# Fitting a minibinder to a polymerase beta nucleotidyltransferase domain

Burying a greasy side chain is usually favorable, whereas burying a polar group costs energy unless a new partner replaces the water it loses. The site considered here, on a polymerase beta nucleotidyltransferase domain-containing protein from Actinomycetota, poses both problems at once. Its helices, strands and loops place nonpolar side chains among histidines, charged groups and accessible backbone.

The target sequence is: MIVVIPGALRGEIIDVLRGAGARFAFLHGSRASGACRPDSDVDVAAWWPGRAPQSFDVLLPPCVDLMVLNHAPLELAGRVALGGVLLFDDDPPARVHWVATTRKIYADELPRIRRSHREFMESMLRGR

The starting design, a 64-residue minibinder, is: HETKEEVKKRVARFAARPPFNIFNFEYYFIELVEYLERHGIEIDDEEELREEFLEYVKKFKSEQ

Here is the predicted structure of the unmutated complex.
């Protein structure tokens, strides 16, 4: 498999997330699917046992967008559970449980999620 | 020592970044609420906070 991010950057991301207490993390978005442009941000999602930090309080390189899975709405968490590429996993039982649970709930809730998205986008387009 | 208004605006700038959709908006609103609760800042009316937050997000999005 061709590495879609530089090895030094990958190592830095993993070191920062581990140091902040994350137990597992995924690459997601365009880089996980292999459909990225060279200048795309690196989308990373990570999970914490217990209380997680806010994404904007974790110091990562500017090209990295962090999602804290503990705070993620089901649509975002579900997409990561289905298509994320594992970056590191220091707690396999927690990761397996989180993935399985999230996938099940996401499948059960998908129609409601899509209805809410349409309503929000229509509101934004009208400006009110 | 960051005020409620200051953090609301700061988080709204993150939420205004592409891609803009309800799921990214909800994500940052959740993170805003968590931040306020962690720091003991009162949330009198969560729906009012959400509307105020949305207005800042719209404003910052239009500045791009």
């Amino acid at each position: 498999m061709i590495v879609v991010i530089p090895g030094a950057l990958r190592g830095e991301i993993i070191d920062v997330l581990r140091g902040a207490g994350a137990r597992f993390a995924f690459l997601h978005g365009s880089r996980a699917s292999g459909a990225c442009r060279p200048d795309s941000d690196v989308d990373v999602a990570a999970w914490w046992p217990g209380r997680a930090p806010q994404s904007f309080d974790v110091l990562l390189p500017p090209c990295v967008d962090l999602m804290v899975l503990n705070h993620a709405p089901l649509e975002l968490a579900g997409r990561v559970a289905l298509g994320g590429v594992l970056l590191f996993d220091d707690d396999p039982p927690a990761r397996v449980h989180w993935v399985a649970t999230t996938r099940k709930i996401y499948a059960d809730e998908l129609p409601r999620i899509r209805r809410s998205h349409r309503e929000f986008m229509e509101s934004m387009l009208r400006g009110r | 020592h960051e005020t409620k208004e200051e953090v609301k605006k700061r988080v709204a700038r993150f939420a205004a970044r592409p891609p803009f959709n309800i799921f990214n908006f909800e994500y940052y609103f959740i993170e805003l609420v968590e931040y306020l609760e962690r720091h003991g800042i009162e949330i009198d009316d969560e729906e009012e906070l959400r509307e105020e937050f949305l207005e800042y997000v719209k404003k910052f999005k239009s500045e791009q």

All structures and outcomes below are computational predictions, untested by experiment. Every change is made in the binder, and each mutant is compared with the parent, meaning the best design up to that point.

## R10→Y

The R10→Y mutant is a much poorer predicted binder than the starting design. R10, in the binder's first helix, lies against target F56. Tyrosine might seem a natural partner for that ring, yet the mutant has no reliable placement on the target. Arginine's charge or long, flexible chain may matter here.

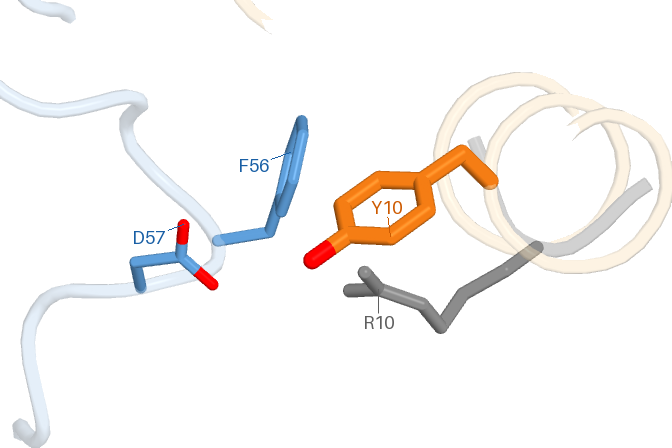
R10→Y overlaid on the parent's pose near target F56 and D57, with the old side chain gray, the new one orange and target residues blue. Throughout, dashed lines are the polar contacts of just the one model drawn; the text goes by what most predictions agree on, which may be fewer bonds.

## R10→Q

With R10→Q, the design is again a far poorer predicted binder. Glutamine is flexible and polar, but shorter than arginine and uncharged, and no dependable complex emerges. Flexibility alone apparently cannot replace what arginine offers beside target F56.

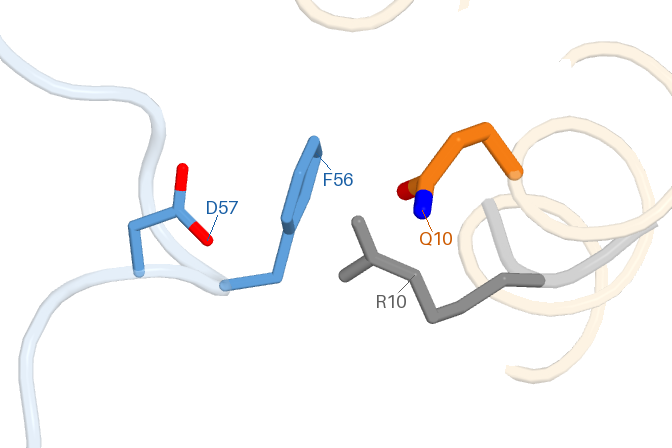
R10→Q overlaid on the parent's pose, with target F56 and D57.

## I22→S + E34→N

Together, I22→S + E34→N give a better predicted binder. Both positions belong to the second helix. I22 rests against target H117 and F120, and serine keeps those contacts while adding a hydrogen bond to H117. Position 34 only grazes target Q54 and H71 as either residue, though asparagine removes a negative charge. Elsewhere, binder Y27 loses its hydrogen bond to target S55.

Giving the histidine a polar partner is a plausible source of the gain, but the changes are not tested separately. Both pass into the new parent.

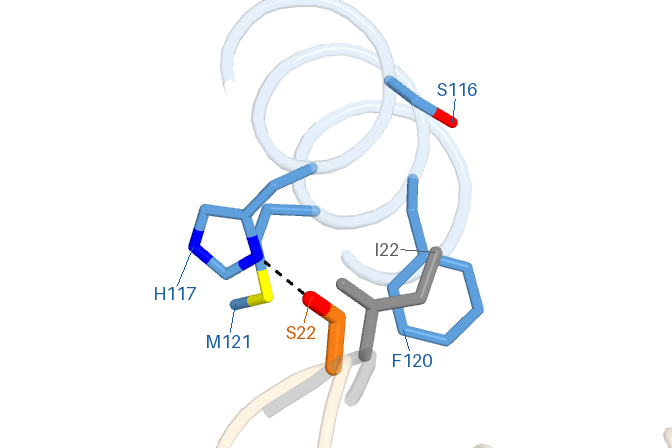
I22→S with target S116, H117, F120 and M121.

## F14→H + R17→E

The pair F14→H + R17→E yields a poorer predicted binder. F14, in the first helix, packs against target F56, whereas the more polar histidine makes no lasting contact. In the following loop, R17 forms a salt bridge with target D65, and glutamate replaces that attraction with neighboring negative charges. Binder R10 also loses its contact with F56. Either change could account for the decline.

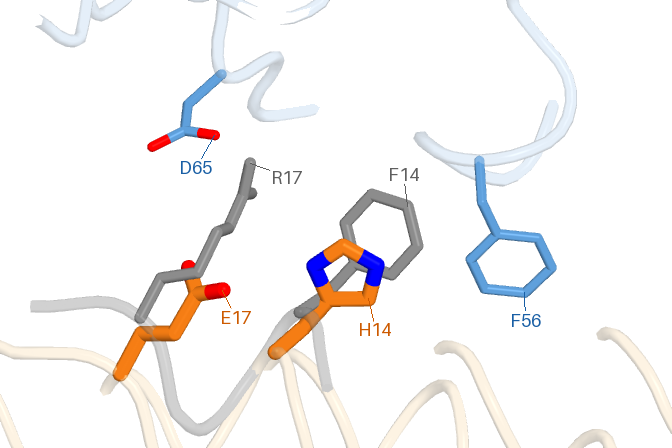
F14→H and R17→E with target F56 and D65.

## F14→L + Y28→H

As a predicted binder, F14→L + Y28→H is about level with the parent. Leucine preserves the packing on target F56, suggesting that position 14 does not need an aromatic ring. Y28, in the second helix, merely brushes target S55, D65 and L66, and histidine there has no steady contact. The changes may both be neutral or may cancel, and the parent stays as it is.

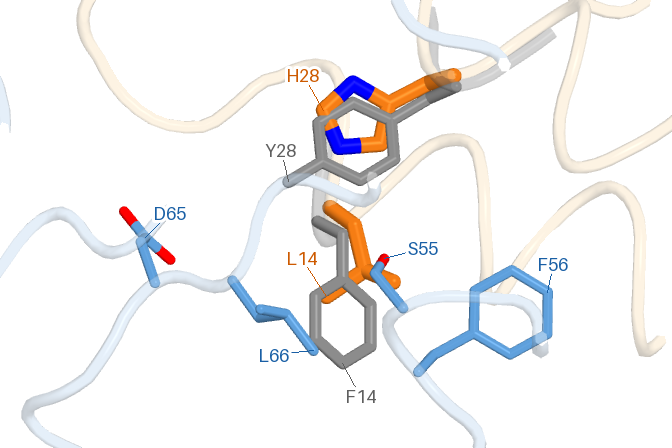
F14→L and Y28→H with target S55, F56, D65 and L66.

## Y27→M

A poorer predicted binder results from Y27→M. From the second helix, the tyrosine packs against target M67, H71, A72, P73 and L76 and hydrogen-bonds to the backbone of V68. Methionine retains M67, P73 and L76 but gives up the rest. A new contact between binder N34 and target Q54 does not make up the difference. The site seems to favor a broad ring with a polar tip over a slender nonpolar chain.

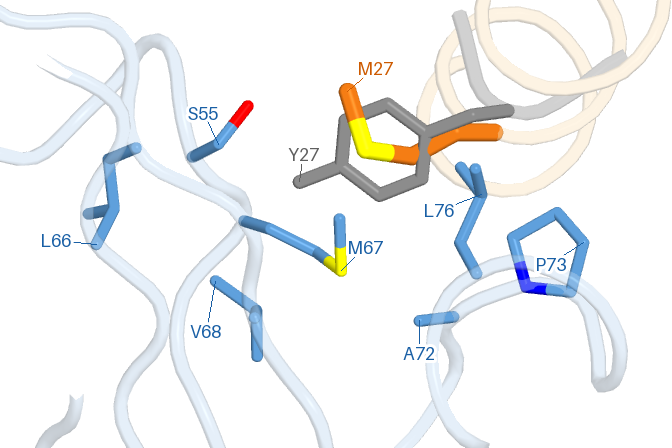
Y27→M with target residues including M67, V68, A72, P73 and L76.

## Y27→D

Y27→D makes a far poorer predicted binder, with no trustworthy pose. Aspartate is too short to fill tyrosine's place and would bring a charge among target M67, P73 and L76. This probably explains why it fares worse than methionine, which at least keeps some nonpolar packing.

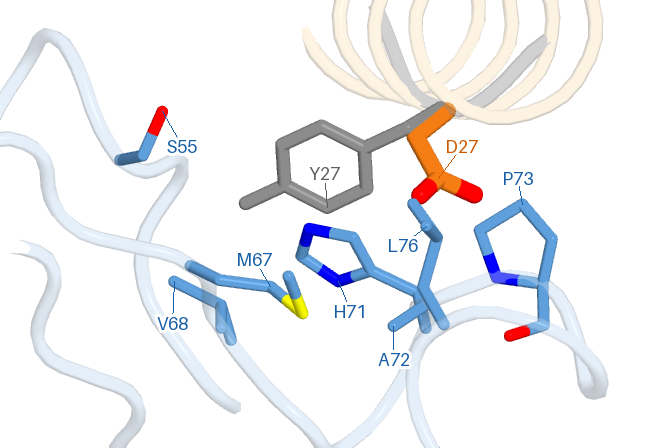
Y27→D overlaid on the parent's pose, with target residues including M67, V68, H71, P73 and L76.

## R10→Q + F23→L

Combining R10→Q + F23→L produces a much poorer predicted binder that cannot be docked with confidence. In the parent, F23 of the second helix lies against target E75, L76, I113 and H117, a spread that leucine might struggle to cover. However, R10→Q causes a large drop by itself, so the mutant says little about position 23.

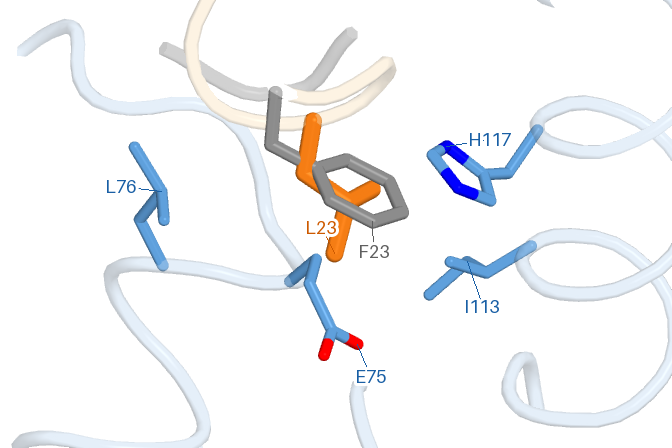
F23→L overlaid on the parent's pose, with target E75, L76, I113 and H117.

## R17→K + Y28→W

The R17→K + Y28→W mutant is a poorer predicted binder. Lysine maintains the salt bridge with target D65. Tryptophan, despite its size, only skims target S55 and F56, where tyrosine skims S55, D65 and L66. The extra bulk adds no firm packing, but these contacts do not explain the loss or assign it to either change.

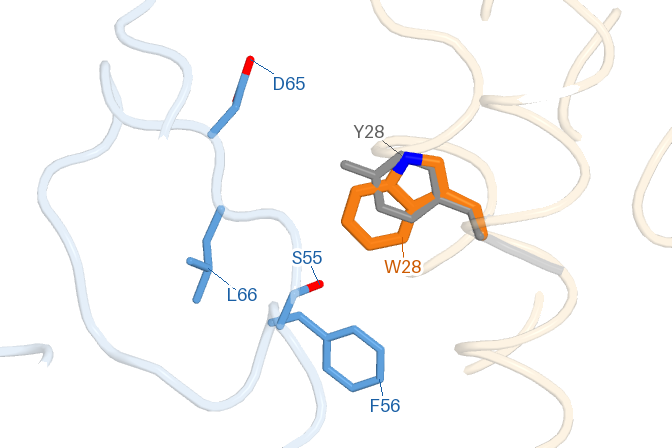
Y28→W with target S55, F56, D65 and L66.

## N24→Y + H39→R

N24→Y + H39→R turns the parent into a better predicted binder. N24, in the second helix, hardly reaches target L76, while tyrosine packs against both L76 and M67. It thus joins binder Y27 on the same nonpolar patch. Position 39, farther along the helix, has no persistent target contact before or after. The added packing is the more evident explanation, although an indirect effect of arginine is possible. Both changes are carried forward.

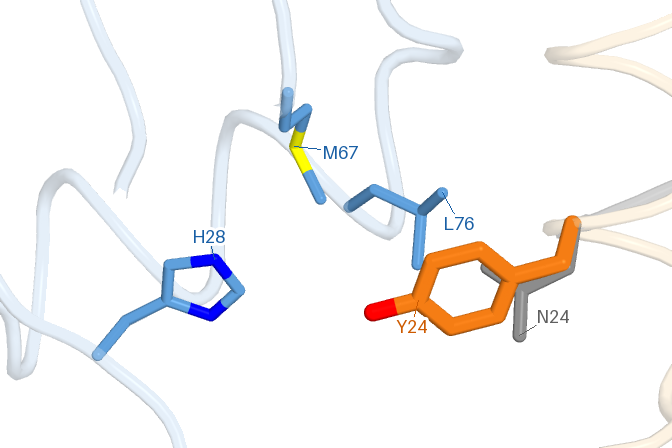
N24→Y with target H28, M67 and L76.

## R10→V + E26→D

With R10→V + E26→D, the design becomes a much poorer predicted binder and loses any well-defined pose. In this parent, E26 of the second helix packs on target P73 and hydrogen-bonds to H117. Aspartate keeps the charge but shortens the reach. Valine, meanwhile, removes the arginine beside target F56, a position already sensitive to replacement, so the loss cannot be pinned on aspartate.

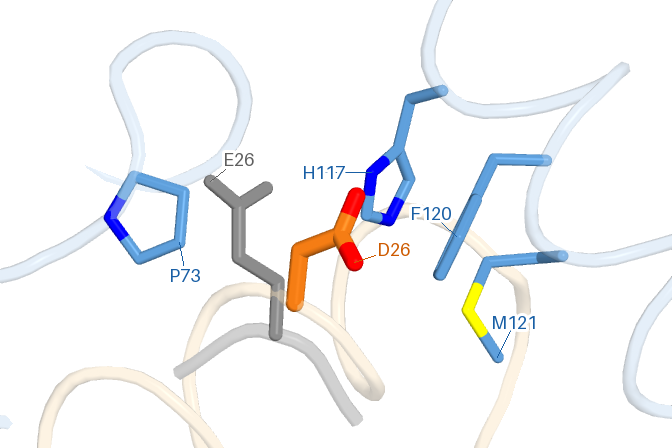
E26→D overlaid on the parent's pose, with target P73, H117, F120 and M121.

## N34→M

The single change N34→M gives a poorer predicted binder. Asparagine now packs on target Q54, and methionine keeps that contact and extends to H71. Binder E31 also gains a backbone hydrogen bond with Q54. The contacts therefore offer no explanation for the decline, a reminder that added contact need not improve a design.

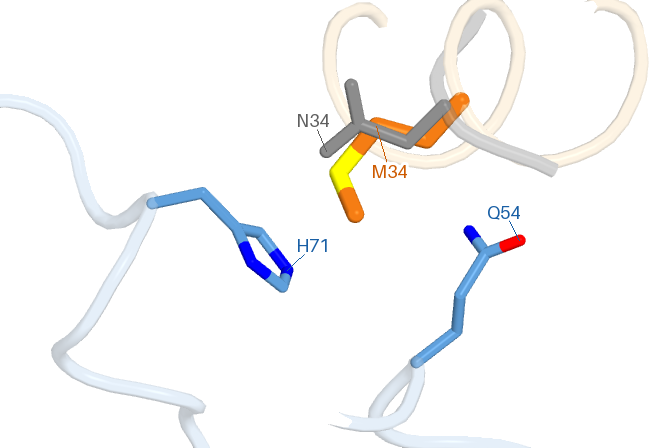
N34→M with target Q54 and H71.

## F14→K + R38→H

F14→K + R38→H is a far poorer predicted binder, for which no convincing complex is found. Lysine places a charge where phenylalanine covers target F56. R38, late in the second helix, packs against target R51 and hydrogen-bonds to the backbone of A52. Histidine would ease the repulsion between the arginines but may be too short to keep that bond. The two effects cannot be separated here.

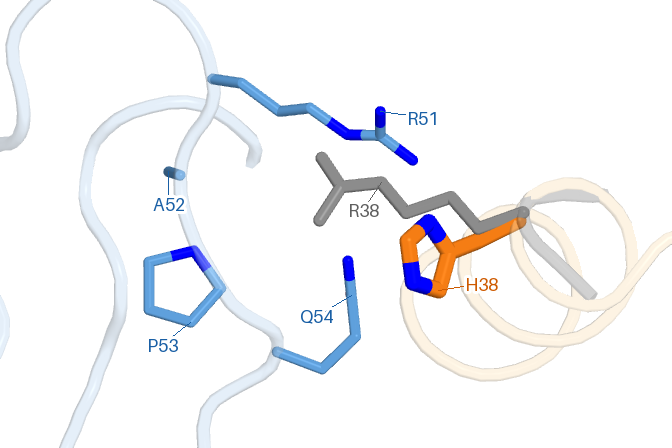
R38→H overlaid on the parent's pose, with target R51, A52, P53 and Q54.

## F14→L

On its own, F14→L makes a better predicted binder and becomes the parent. Leucine packs on target F56 just as phenylalanine does, so the contacts do not reveal why it is preferred. Its shape or its greater tendency to form a helix may help. The earlier, neutral mutant with L14 also carried Y28→H and lacked Y24 and R39, and either difference could have masked a benefit.

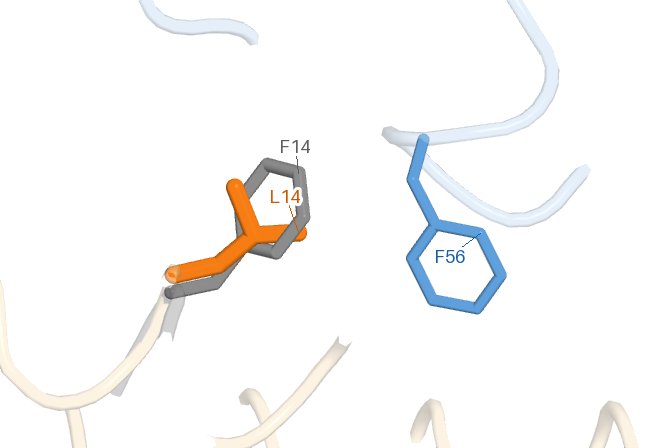
F14→L with target F56.

## R10→V + Y27→F

A much poorer predicted binder comes from R10→V + Y27→F, and its placement is uncertain. Phenylalanine keeps the ring at position 27 but lacks the hydroxyl that can bond to the backbone of target V68. Since R10 is also replaced, this is not a clean test of the hydroxyl. R10 makes only glancing contact with target F56 in this parent, so any contribution from it may be indirect.

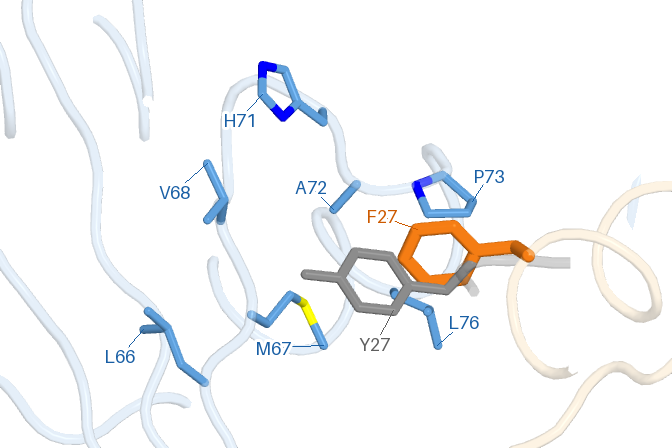
Y27→F with target residues including M67, V68, H71, P73 and L76.

## I30→T

I30→T leaves a far poorer predicted binder with no reliable binding mode. I30 sits in the middle of the second helix, against target H71. Threonine is similarly branched but smaller and more polar. The size of the loss suggests that nonpolar cover on the histidine ring matters considerably.

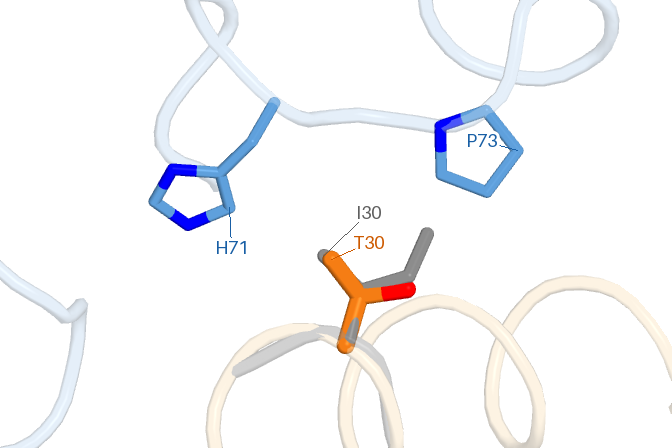
I30→T overlaid on the parent's pose, with target H71 and P73.

## E26→N + E51→K

The mutant carrying E26→N + E51→K is a poorer predicted binder. E26 packs on target P73, which the shorter asparagine scarcely reaches. Binder position 51, in the third helix, has no steady target contact with either side chain. Lost packing is a reasonable explanation, but the pair also makes the binder more positive, and that could contribute.

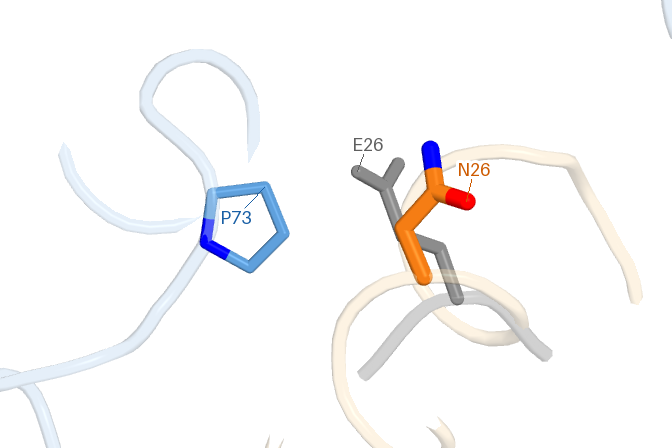
E26→N with target P73.

## Y24→N

Reverting with Y24→N gives a much poorer predicted binder. Packing against target M67 and L76 dwindles to a faint touch on L76. Because binder R39 remains in place, this mutant isolates the tyrosine and supports the inference that it drove the earlier gain from N24→Y + H39→R.

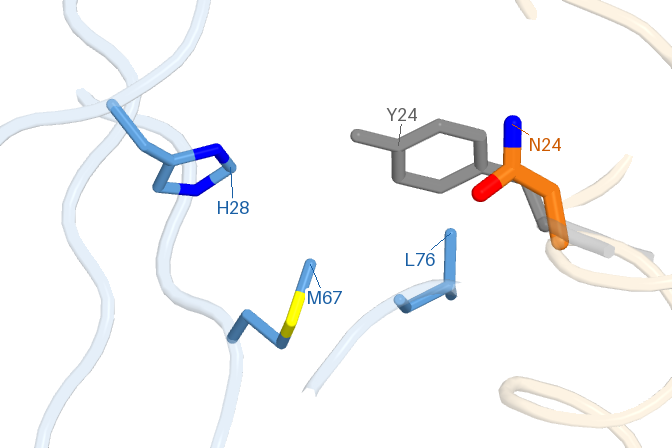
Y24→N with target H28, M67 and L76.

## L14→K + E31→P

L14→K + E31→P results in a far poorer predicted binder that lacks a credible pose. Lysine again puts a charge beside target F56. E31 packs against target Q54, S55, F56 and H71, and hydrogen-bonds to H71 and to both the side chain and backbone of S55. Proline cannot supply those bonds and is likely to distort the second helix. Either change could be responsible.

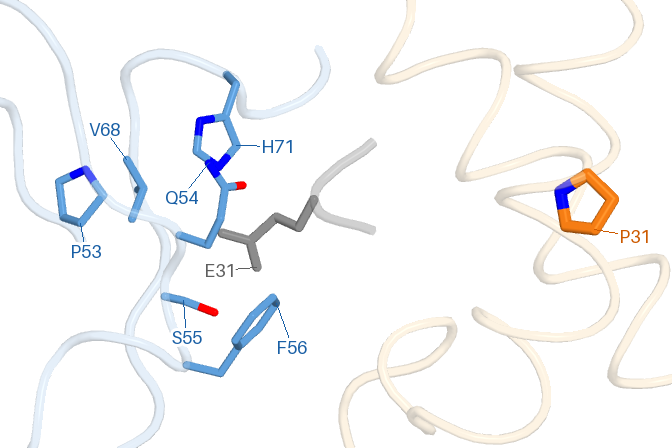
E31→P overlaid on the parent's pose, with target residues including Q54, S55, F56 and H71.

## The resulting design

The best design carries F14→L + I22→S + N24→Y + E34→N + H39→R. It is a much better predicted binder than the starting design, and its interface is modelled with confidence.

Its sequence is: HETKEEVKKRVARLAARPPFNSFYFEYYFIELVNYLERRGIEIDDEEELREEFLEYVKKFKSEQ

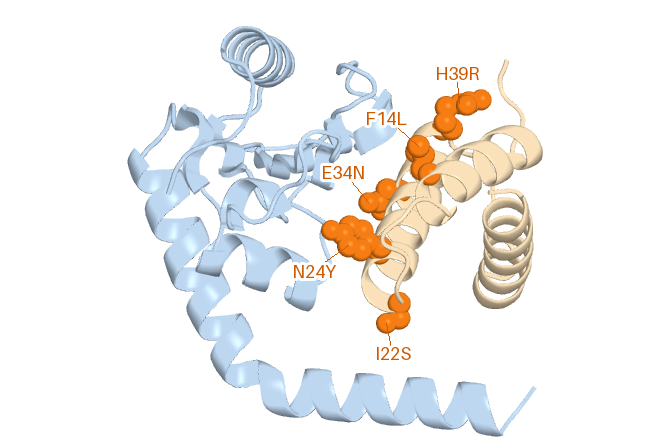
The final complex, with the target pale blue, the binder pale orange and side chains that differ from the start shown as orange spheres.

## What this target wants from a binder

The predictions favor a helix that covers the target's nonpolar patch at M67, P73 and L76 and the neighboring H71. The clearest evidence, from single changes, supports tyrosines at binder positions 24 and 27 and isoleucine at 30. Y27 also bonds to the backbone of target V68, and binder F23 extends the packing toward target H117. Target F56 is covered by binder V11, L14 and Y35, with leucine preferred to phenylalanine at 14.

Around this packing, the favored design pairs binder S22 with target H117, E31 with S55 and H71, R17 with D65, and R38 with the A52 backbone, while binder E26 rests on target P73. These positions are changed only in pairs, so their individual worth is less certain. Asparagine is preferred to methionine at 34. Arginine is best retained at 10, since every mutant lacking it fares far worse despite its modest contact.

The predictions argue against small polar replacements at binder positions 24, 27 and 30. More tentatively, they disfavor polar or charged residues at 14, a negative charge facing target D65, and proline within the binding helix.